# Reading a Minibinder Interface, Mutation by Mutation

The target is a pyridoxamine 5'-phosphate oxidase N-terminal domain-containing protein from Bacteria, and the binder is a 92-residue minibinder.

Target sequence: MRLKKPLERLFERERVCRVATAGLRGMPHLVPVCQVVAEGKIYFASGNDGRKALNLAANPRIAVTIDLYSDDWTHVKGVMVQGRARLHASGPRFRKIRALLYRKYPQYPREAALDESDSVVVEVTPTRVFTWGLGEPP

Starting binder sequence: GLKERIRAAFQEQLKLIEMVIPAYKRRKRKKGQGGGVDEEARELALEAIQLAGIYLLKEFFPDLSEKKKEEIIEKILKAKSAEEVLAILLSV

The structures here, and every verdict on binding, come from a computer model's judgement of the interface; nothing has been measured in the laboratory.

1. The first candidate changes the starting design at two places, K31Y + Q50L, on binder helices 1 and 2. Together they are predicted to strengthen binding by a large margin. K31 only comes near target N48, whereas Y31 hydrogen-bonds to the backbone of target A113. Q50 has little contact with target L24, while L50 rests against it. Elsewhere, binder R27 gains a hydrogen bond to the backbone of target A112, and binder Y55 loses its contact with target R61. Leucine probably suits the nonpolar L24 better than glutamine does, but the pair cannot show how the credit divides. Both mutations carry forward into the working design.

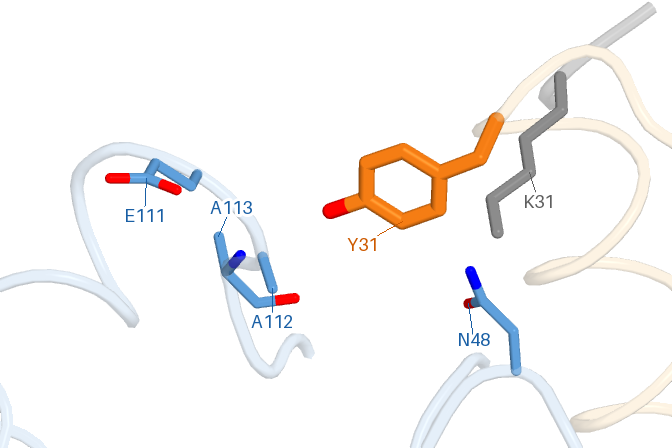
Close-up of K31Y, with the old side chain in gray, the new one in orange and target residues N48, E111, A112 and A113 in blue. The close-ups each come from a single predicted structure, whose polar contacts are dashed; the text counts only contacts that most of the models share.

2. Next comes Y24N + A52I, again on helices 1 and 2. The pair is computed to be highly unfavorable. In the working design, Y24 lies against target G50 and A52 against target A58. The model cannot place the changed complex with any certainty, so its new contacts cannot be read. Losing the aromatic ring at position 24 may be part of the cost, though the pair leaves open which mutation matters more. Neither is kept.

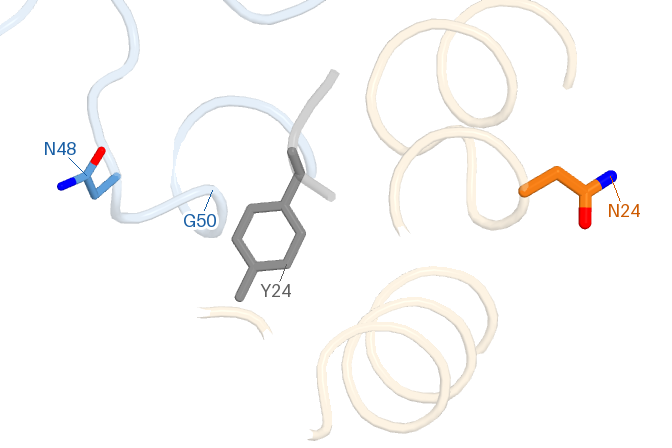
Close-up of Y24N, with the variant laid onto the earlier design's pose and target residues N48 and G50 drawn.

3. This candidate carries R27Y, in helix 1. The mutation is predicted to be strongly harmful. R27 forms a salt bridge with target D118 and hydrogen bonds with target N48, S119 and the backbone of A112 and A113. No trustworthy placement emerges for Y27, so what replaces those contacts is unknown. The likely problem is charge: tyrosine cannot offer D118 the positive partner that arginine does. The working design keeps R27.

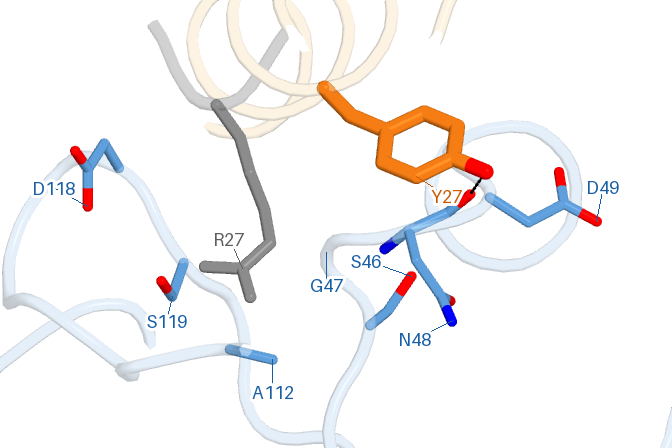
Close-up of R27Y, with target residues S46, G47, N48, D49, A112, D118 and S119 drawn.

4. Here the mutations are V20Y + L51I, on helices 1 and 2. The modelled interaction gets much weaker. Y20 still touches target A53 and L54 and adds V120, while I51 keeps G23, L24 and A58 but loses N55. Binder Q13, Y55 and E70 also pick up target contacts, and M19 loses L87. The extra contacts do not explain the drop; the larger, more polar tyrosine may sit poorly where valine was, but the two effects are not separated. Both positions revert.

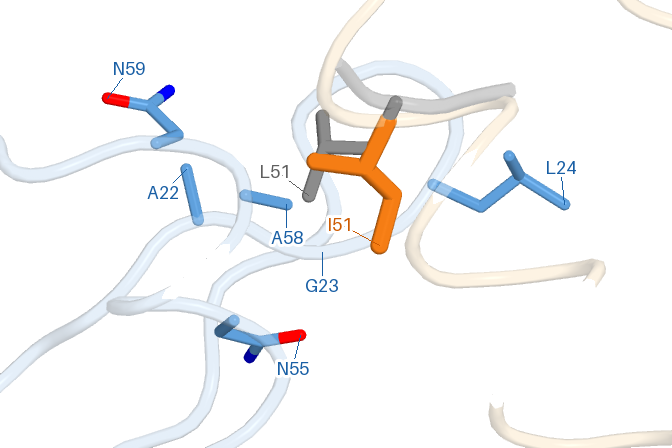
Close-up of L51I, with target residues A22, G23, L24, N55, A58 and N59 drawn.

5. I21F changes another helix 1 residue. Predicted affinity decreases sharply. I21 sits against target L54, a nonpolar helix residue. The model gives no reliable position for F21. Both side chains are hydrophobic, so loss of greasy character is not the answer; the ring's different size and shape may be, but the contacts cannot confirm it. I21 stays.

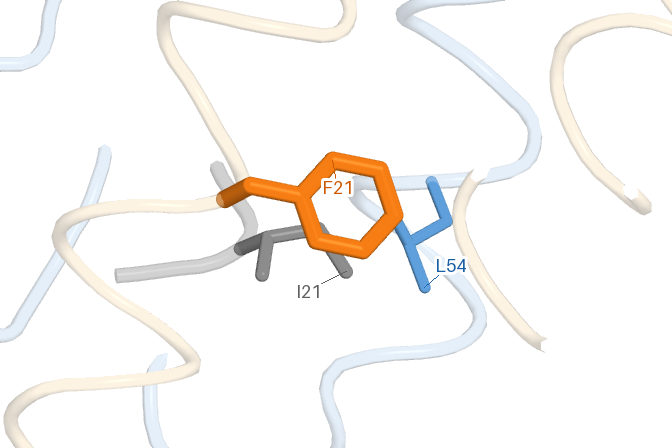
Close-up of I21F, with target residue L54 drawn.

6. The next candidate joins L16E + E47R, on helices 1 and 2. It is predicted to weaken binding severely. E16 remains beside target A57, but now brings a charge to a nonpolar neighbor. E47 touches target L24 and forms a salt bridge with target R51; R47 loses that bridge and almost all contact with L24. Two positive charges at 47 and 51 would be expected to repel, a plausible part of the loss, although the share due to each mutation is unknown. The working design is unchanged.

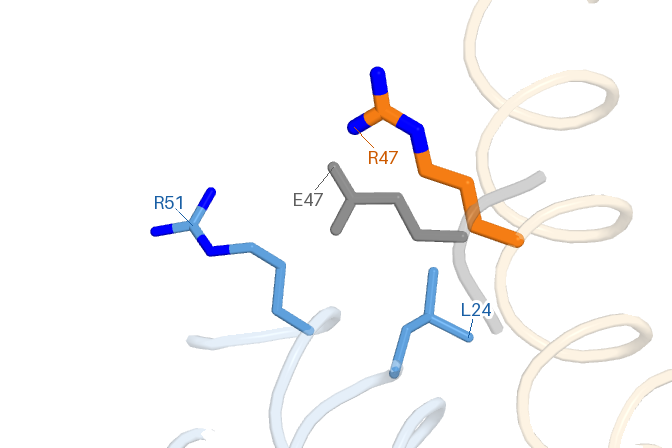
Close-up of E47R, with target residues L24 and R51 drawn.

7. K30Y is a single mutation in helix 1. It is computed to be very unfavorable. K30 forms salt bridges with target D115 and D118, both in a loop, and Y30 finds no lasting partner on the target. Nearby, binder R27 and Y31 lose their hydrogen bonds to the backbone of A112 and A113. Removing a positive charge that faces two acids is the likeliest reason. Lysine is retained.

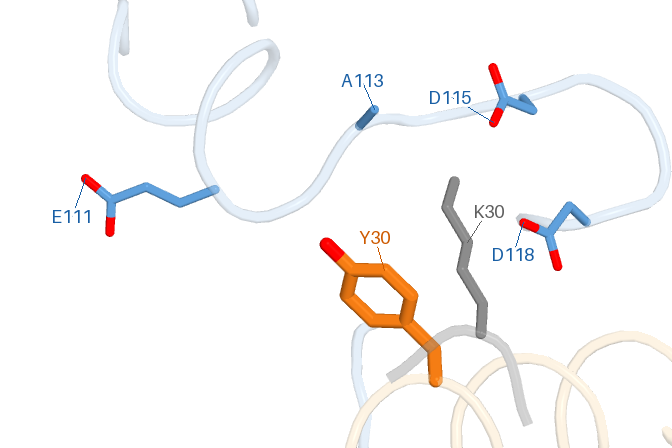
Close-up of K30Y, with target residues E111, A113, D115 and D118 drawn.

8. M19F exchanges one hydrophobic residue of helix 1 for another. The modelled interaction becomes far weaker. M19 touches target L87 and A89; F19 keeps A89, gives up L87 and reaches V120 instead. Binder R26 and A48 also lose contacts with D118 and L54. The rigid aromatic ring may fit less well than flexible methionine, but this modest exchange does not account for the size of the drop. M19 remains.

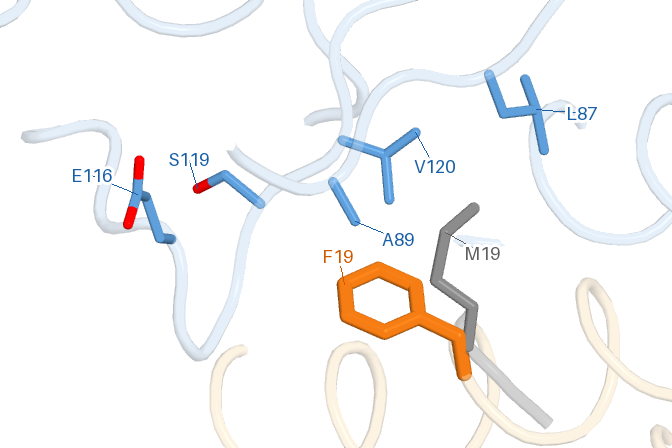
Close-up of M19F, with target residues L87, A89, E116, S119 and V120 drawn.

9. L16T + E47I returns to positions 16 and 47 with different side chains. The pair is predicted to be harmful, though less severely than the earlier one there. T16 touches target A57 and also L87, while I47 keeps L24 but cannot form the salt bridge with R51. That missing charge pair may explain some of the loss; the effect of threonine alone remains unknown. L16 and E47 are restored.

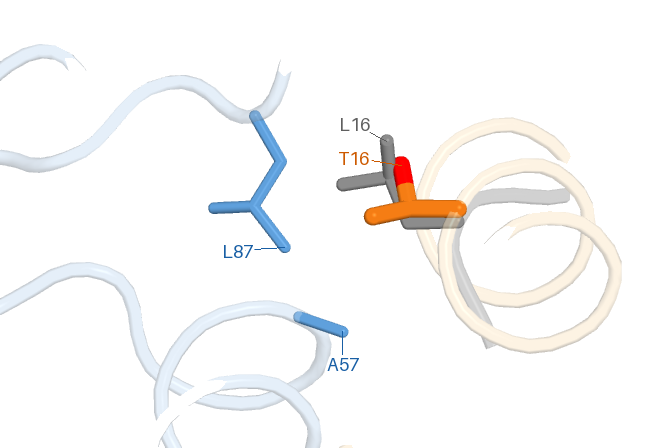
Close-up of L16T, with target residues A57 and L87 drawn.

10. In Q13R, a neutral polar residue of helix 1 becomes a charged one. The mutation is predicted to be helpful. Q13 hydrogen-bonds to the backbone of target A58; R13 bonds instead to the backbone of A57 and lies along A58 and P60. Binder I17 gains contact with A57, while A48 loses L54. Arginine's longer side chain probably lets it cover more surface while keeping a hydrogen bond. R13 joins Y31 and L50 in the working design.

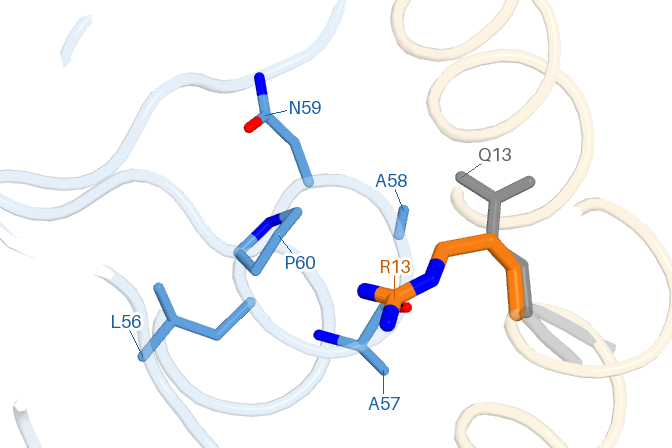
Close-up of Q13R, with target residues L56, A57, A58, N59 and P60 drawn.

11. Y24D tests position 24 by itself. Predicted affinity falls steeply. Y24's contact with target G50 disappears, and D24 makes no durable contact of its own. Binder R26 also loses its hydrogen bond to the backbone of S117, despite new contacts from V20, A48 and Y55. A small, charged side chain probably cannot replace the broad aromatic surface of tyrosine. Y24 is kept.

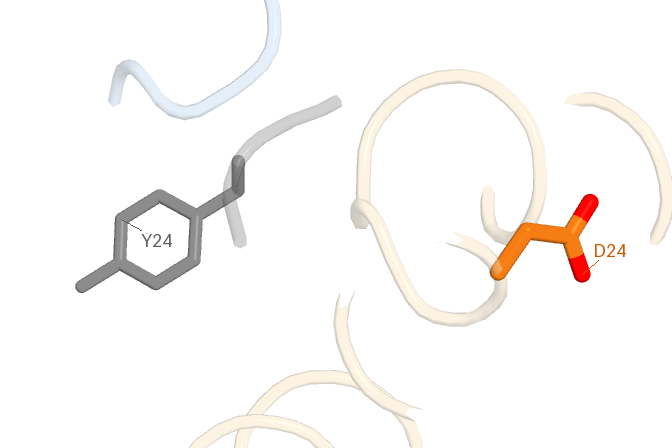
Close-up of Y24D, with the old binder laid onto the new pose and no target residue close enough to be drawn.

12. Y55W swaps one aromatic residue of helix 2 for another. It is predicted to weaken binding. W55 still covers target N59 and P60 and adds R61, but the hydrogen bond between Y55 and target R84 is gone. Tryptophan lacks tyrosine's hydroxyl group, so losing that polar contact is a reasonable explanation. The tyrosine returns.

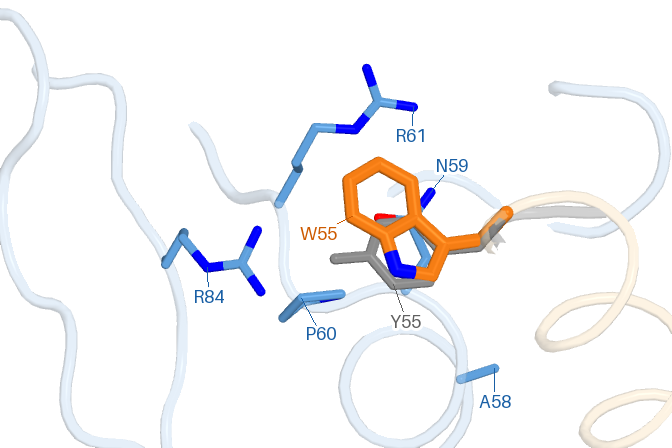
Close-up of Y55W, with target residues A58, N59, P60, R61 and R84 drawn.

13. E74K reverses a charge in helix 3. The change is predicted to be harmless, with no real gain or loss. E74 forms a salt bridge with target R25, and K74 has no stable target contact. This bridge seems to contribute little to the modelled binding, perhaps because it lies at a forgiving spot. With no improvement to carry forward, E74 stays.

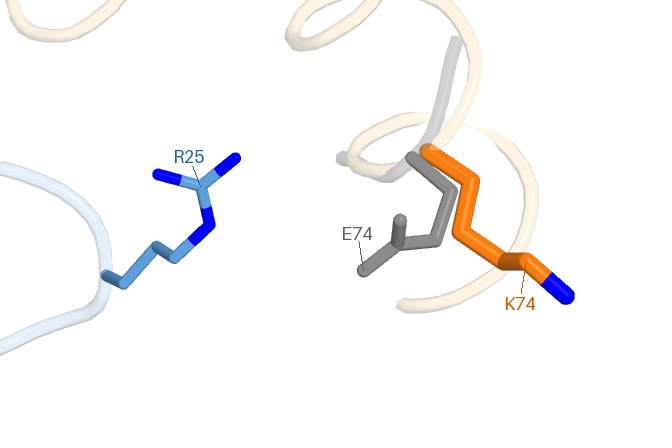
Close-up of E74K, with target residue R25 drawn.

14. V20L makes a small hydrophobic change in helix 1. It is computed to be strongly unfavorable. L20 keeps target A53 and L54 and adds L87 and V120, yet binder I17 loses A57 and M19 loses L87. More contacts at one residue do not mean a better interface; the larger side chain may disturb its neighbors. Valine is retained.

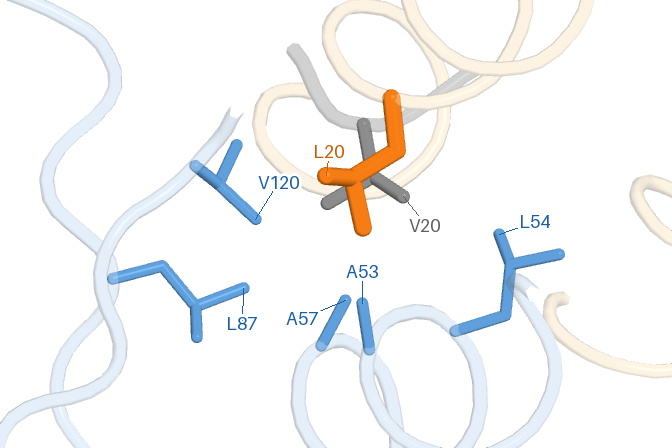
Close-up of V20L, with target residues A53, L54, A57, L87 and V120 drawn.

15. R26A trims a long charged side chain in helix 1 to a methyl group. Predicted affinity is essentially unchanged. R26 hydrogen-bonds to the backbone of target S117 and touches S117 and D118; A26 touches only D118. Binder R27 gains contact with N48. Since so much is removed at so little predicted cost, the arginine appears dispensable. R26 nevertheless remains in the working design.

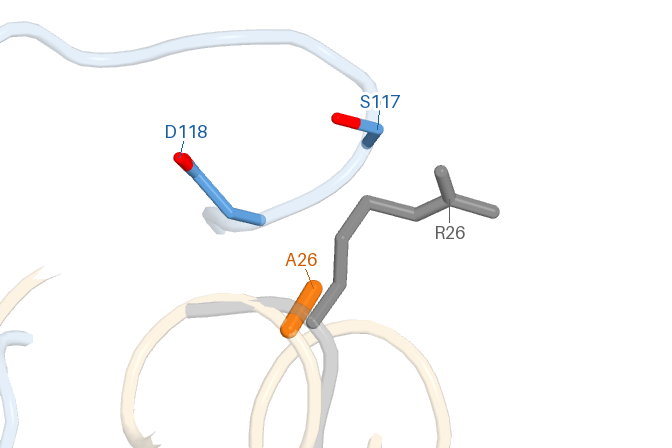
Close-up of R26A, with target residues S117 and D118 drawn.

16. V20F places an aromatic ring at position 20. The modelled interaction gets weaker, though not as drastically as with leucine. F20 keeps target A53 and L54 and adds G50, while binder I21 loses L54. Limited room for a larger side chain is again a fair inference, but size alone does not explain why leucine fares worse than phenylalanine. V20 stays.

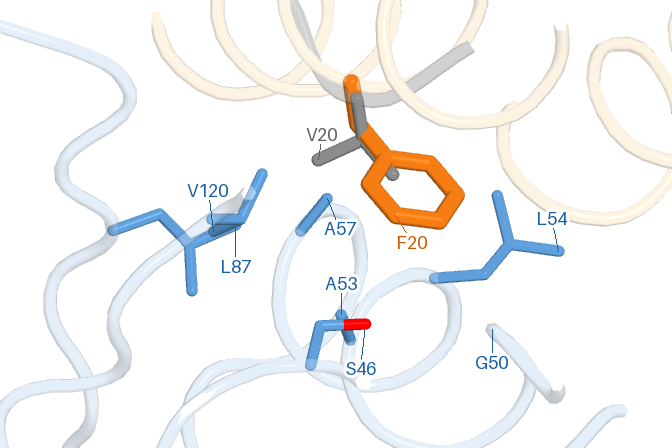
Close-up of V20F, with target residues S46, G50, A53, L54, A57, L87 and V120 drawn.

17. L51N puts a polar residue in place of a hydrophobic one on helix 2. It is predicted to strengthen binding. L51 touches target G23, L24, N55 and A58; N51 gives up N55, keeps the others and hydrogen-bonds to the backbone of A22. That added polar contact probably outweighs the lost greasy surface. N51 is carried forward with Y31, L50 and R13.

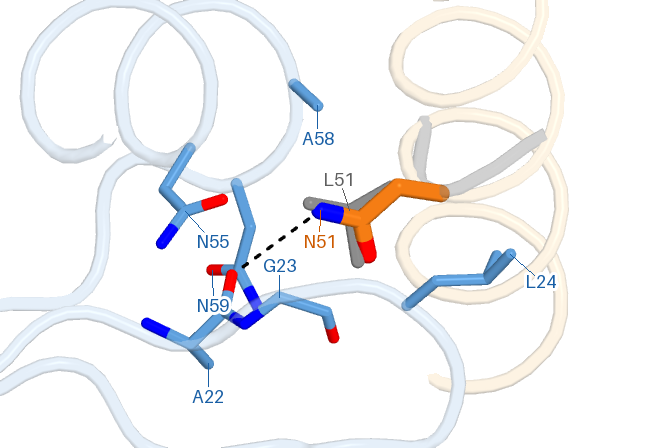
Close-up of L51N, with target residues A22, G23, L24, N55, A58 and N59 drawn.

18. L44I + N51L alters two helix 2 positions, returning residue 51 to leucine. Together the changes are predicted to be severely harmful. I44 still touches target L54. L51 gains N59 but loses the hydrogen bond to the backbone of A22, and the salt bridge between binder E74 and target R25 also vanishes. Losing the A22 bond is a likely part of the cost; what isoleucine adds cannot be separated. L44 and N51 remain.

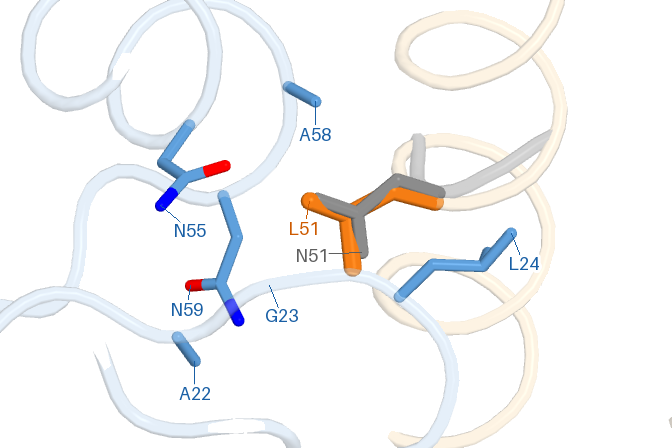
Close-up of N51L, with target residues A22, G23, L24, N55, A58 and N59 drawn.

19. K30Y appears again, now alongside R13 and N51. It is predicted to be harmful, though less severely than before. The salt bridges with target D115 and D118 are lost again, and Y30 makes no stable contact. Binder A23 and R26 also lose contacts around S117 and D118, while E59 gains a salt bridge with R84. The missing positive charge remains the simplest explanation. K30 stays.

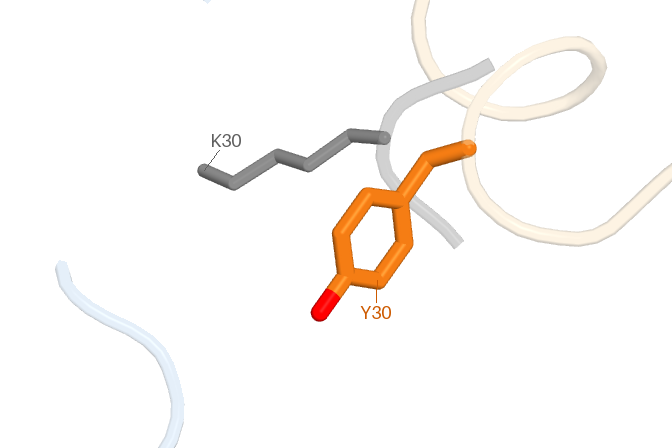
Close-up of K30Y, with the old binder laid onto the new pose and no target residue close enough to be drawn.

The best design overall combines K31Y, Q50L, Q13R and L51N, and its predicted binding is far stronger than that of the starting design.

Final binder sequence: GLKERIRAAFQERLKLIEMVIPAYKRRKRKYGQGGGVDEEARELALEAILNAGIYLLKEFFPDLSEKKKEEIIEKILKAKSAEEVLAILLSV

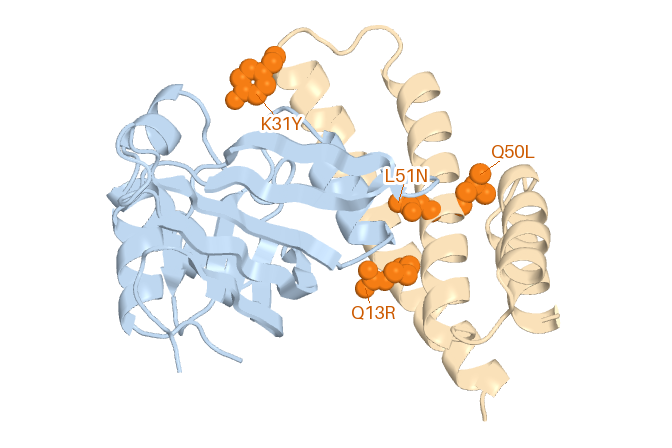
The whole final complex, with the target in pale blue, the binder in pale orange and the side chains that differ from the start as orange spheres.

What does this target want from a binder? The predictions favor positive charge facing its acidic loop: K30 beside D115 and D118, and R27 beside D118. R26 lies in the same area but seems replaceable, so not every charge there matters equally.

Along helix 1, the predictions favor keeping V20, M19 and I21 against the target's nonpolar patch around A53, L54, L87 and A89. Every larger replacement tried at position 20 loses, even when it adds contacts. Y24 should stay aromatic, judging by the loss with aspartate alone, and Y55 appears to need both its ring and its hydroxyl group.

Polar side chains help where they can reach the target's backbone while keeping nearby contacts, as R13 and N51 do. Y31 and L50 came in together, and neither has a listed contact in the final model, so their separate roles remain unclear. Keeping L16 and E47 is the cautious choice, since both pairs tried there lose, but their individual importance is untested. The salt bridge from E74 to target R25 looks optional.

The predictions therefore advise against removing the positive charges at 27 and 30, enlarging V20, or judging a mutation by its number of contacts alone.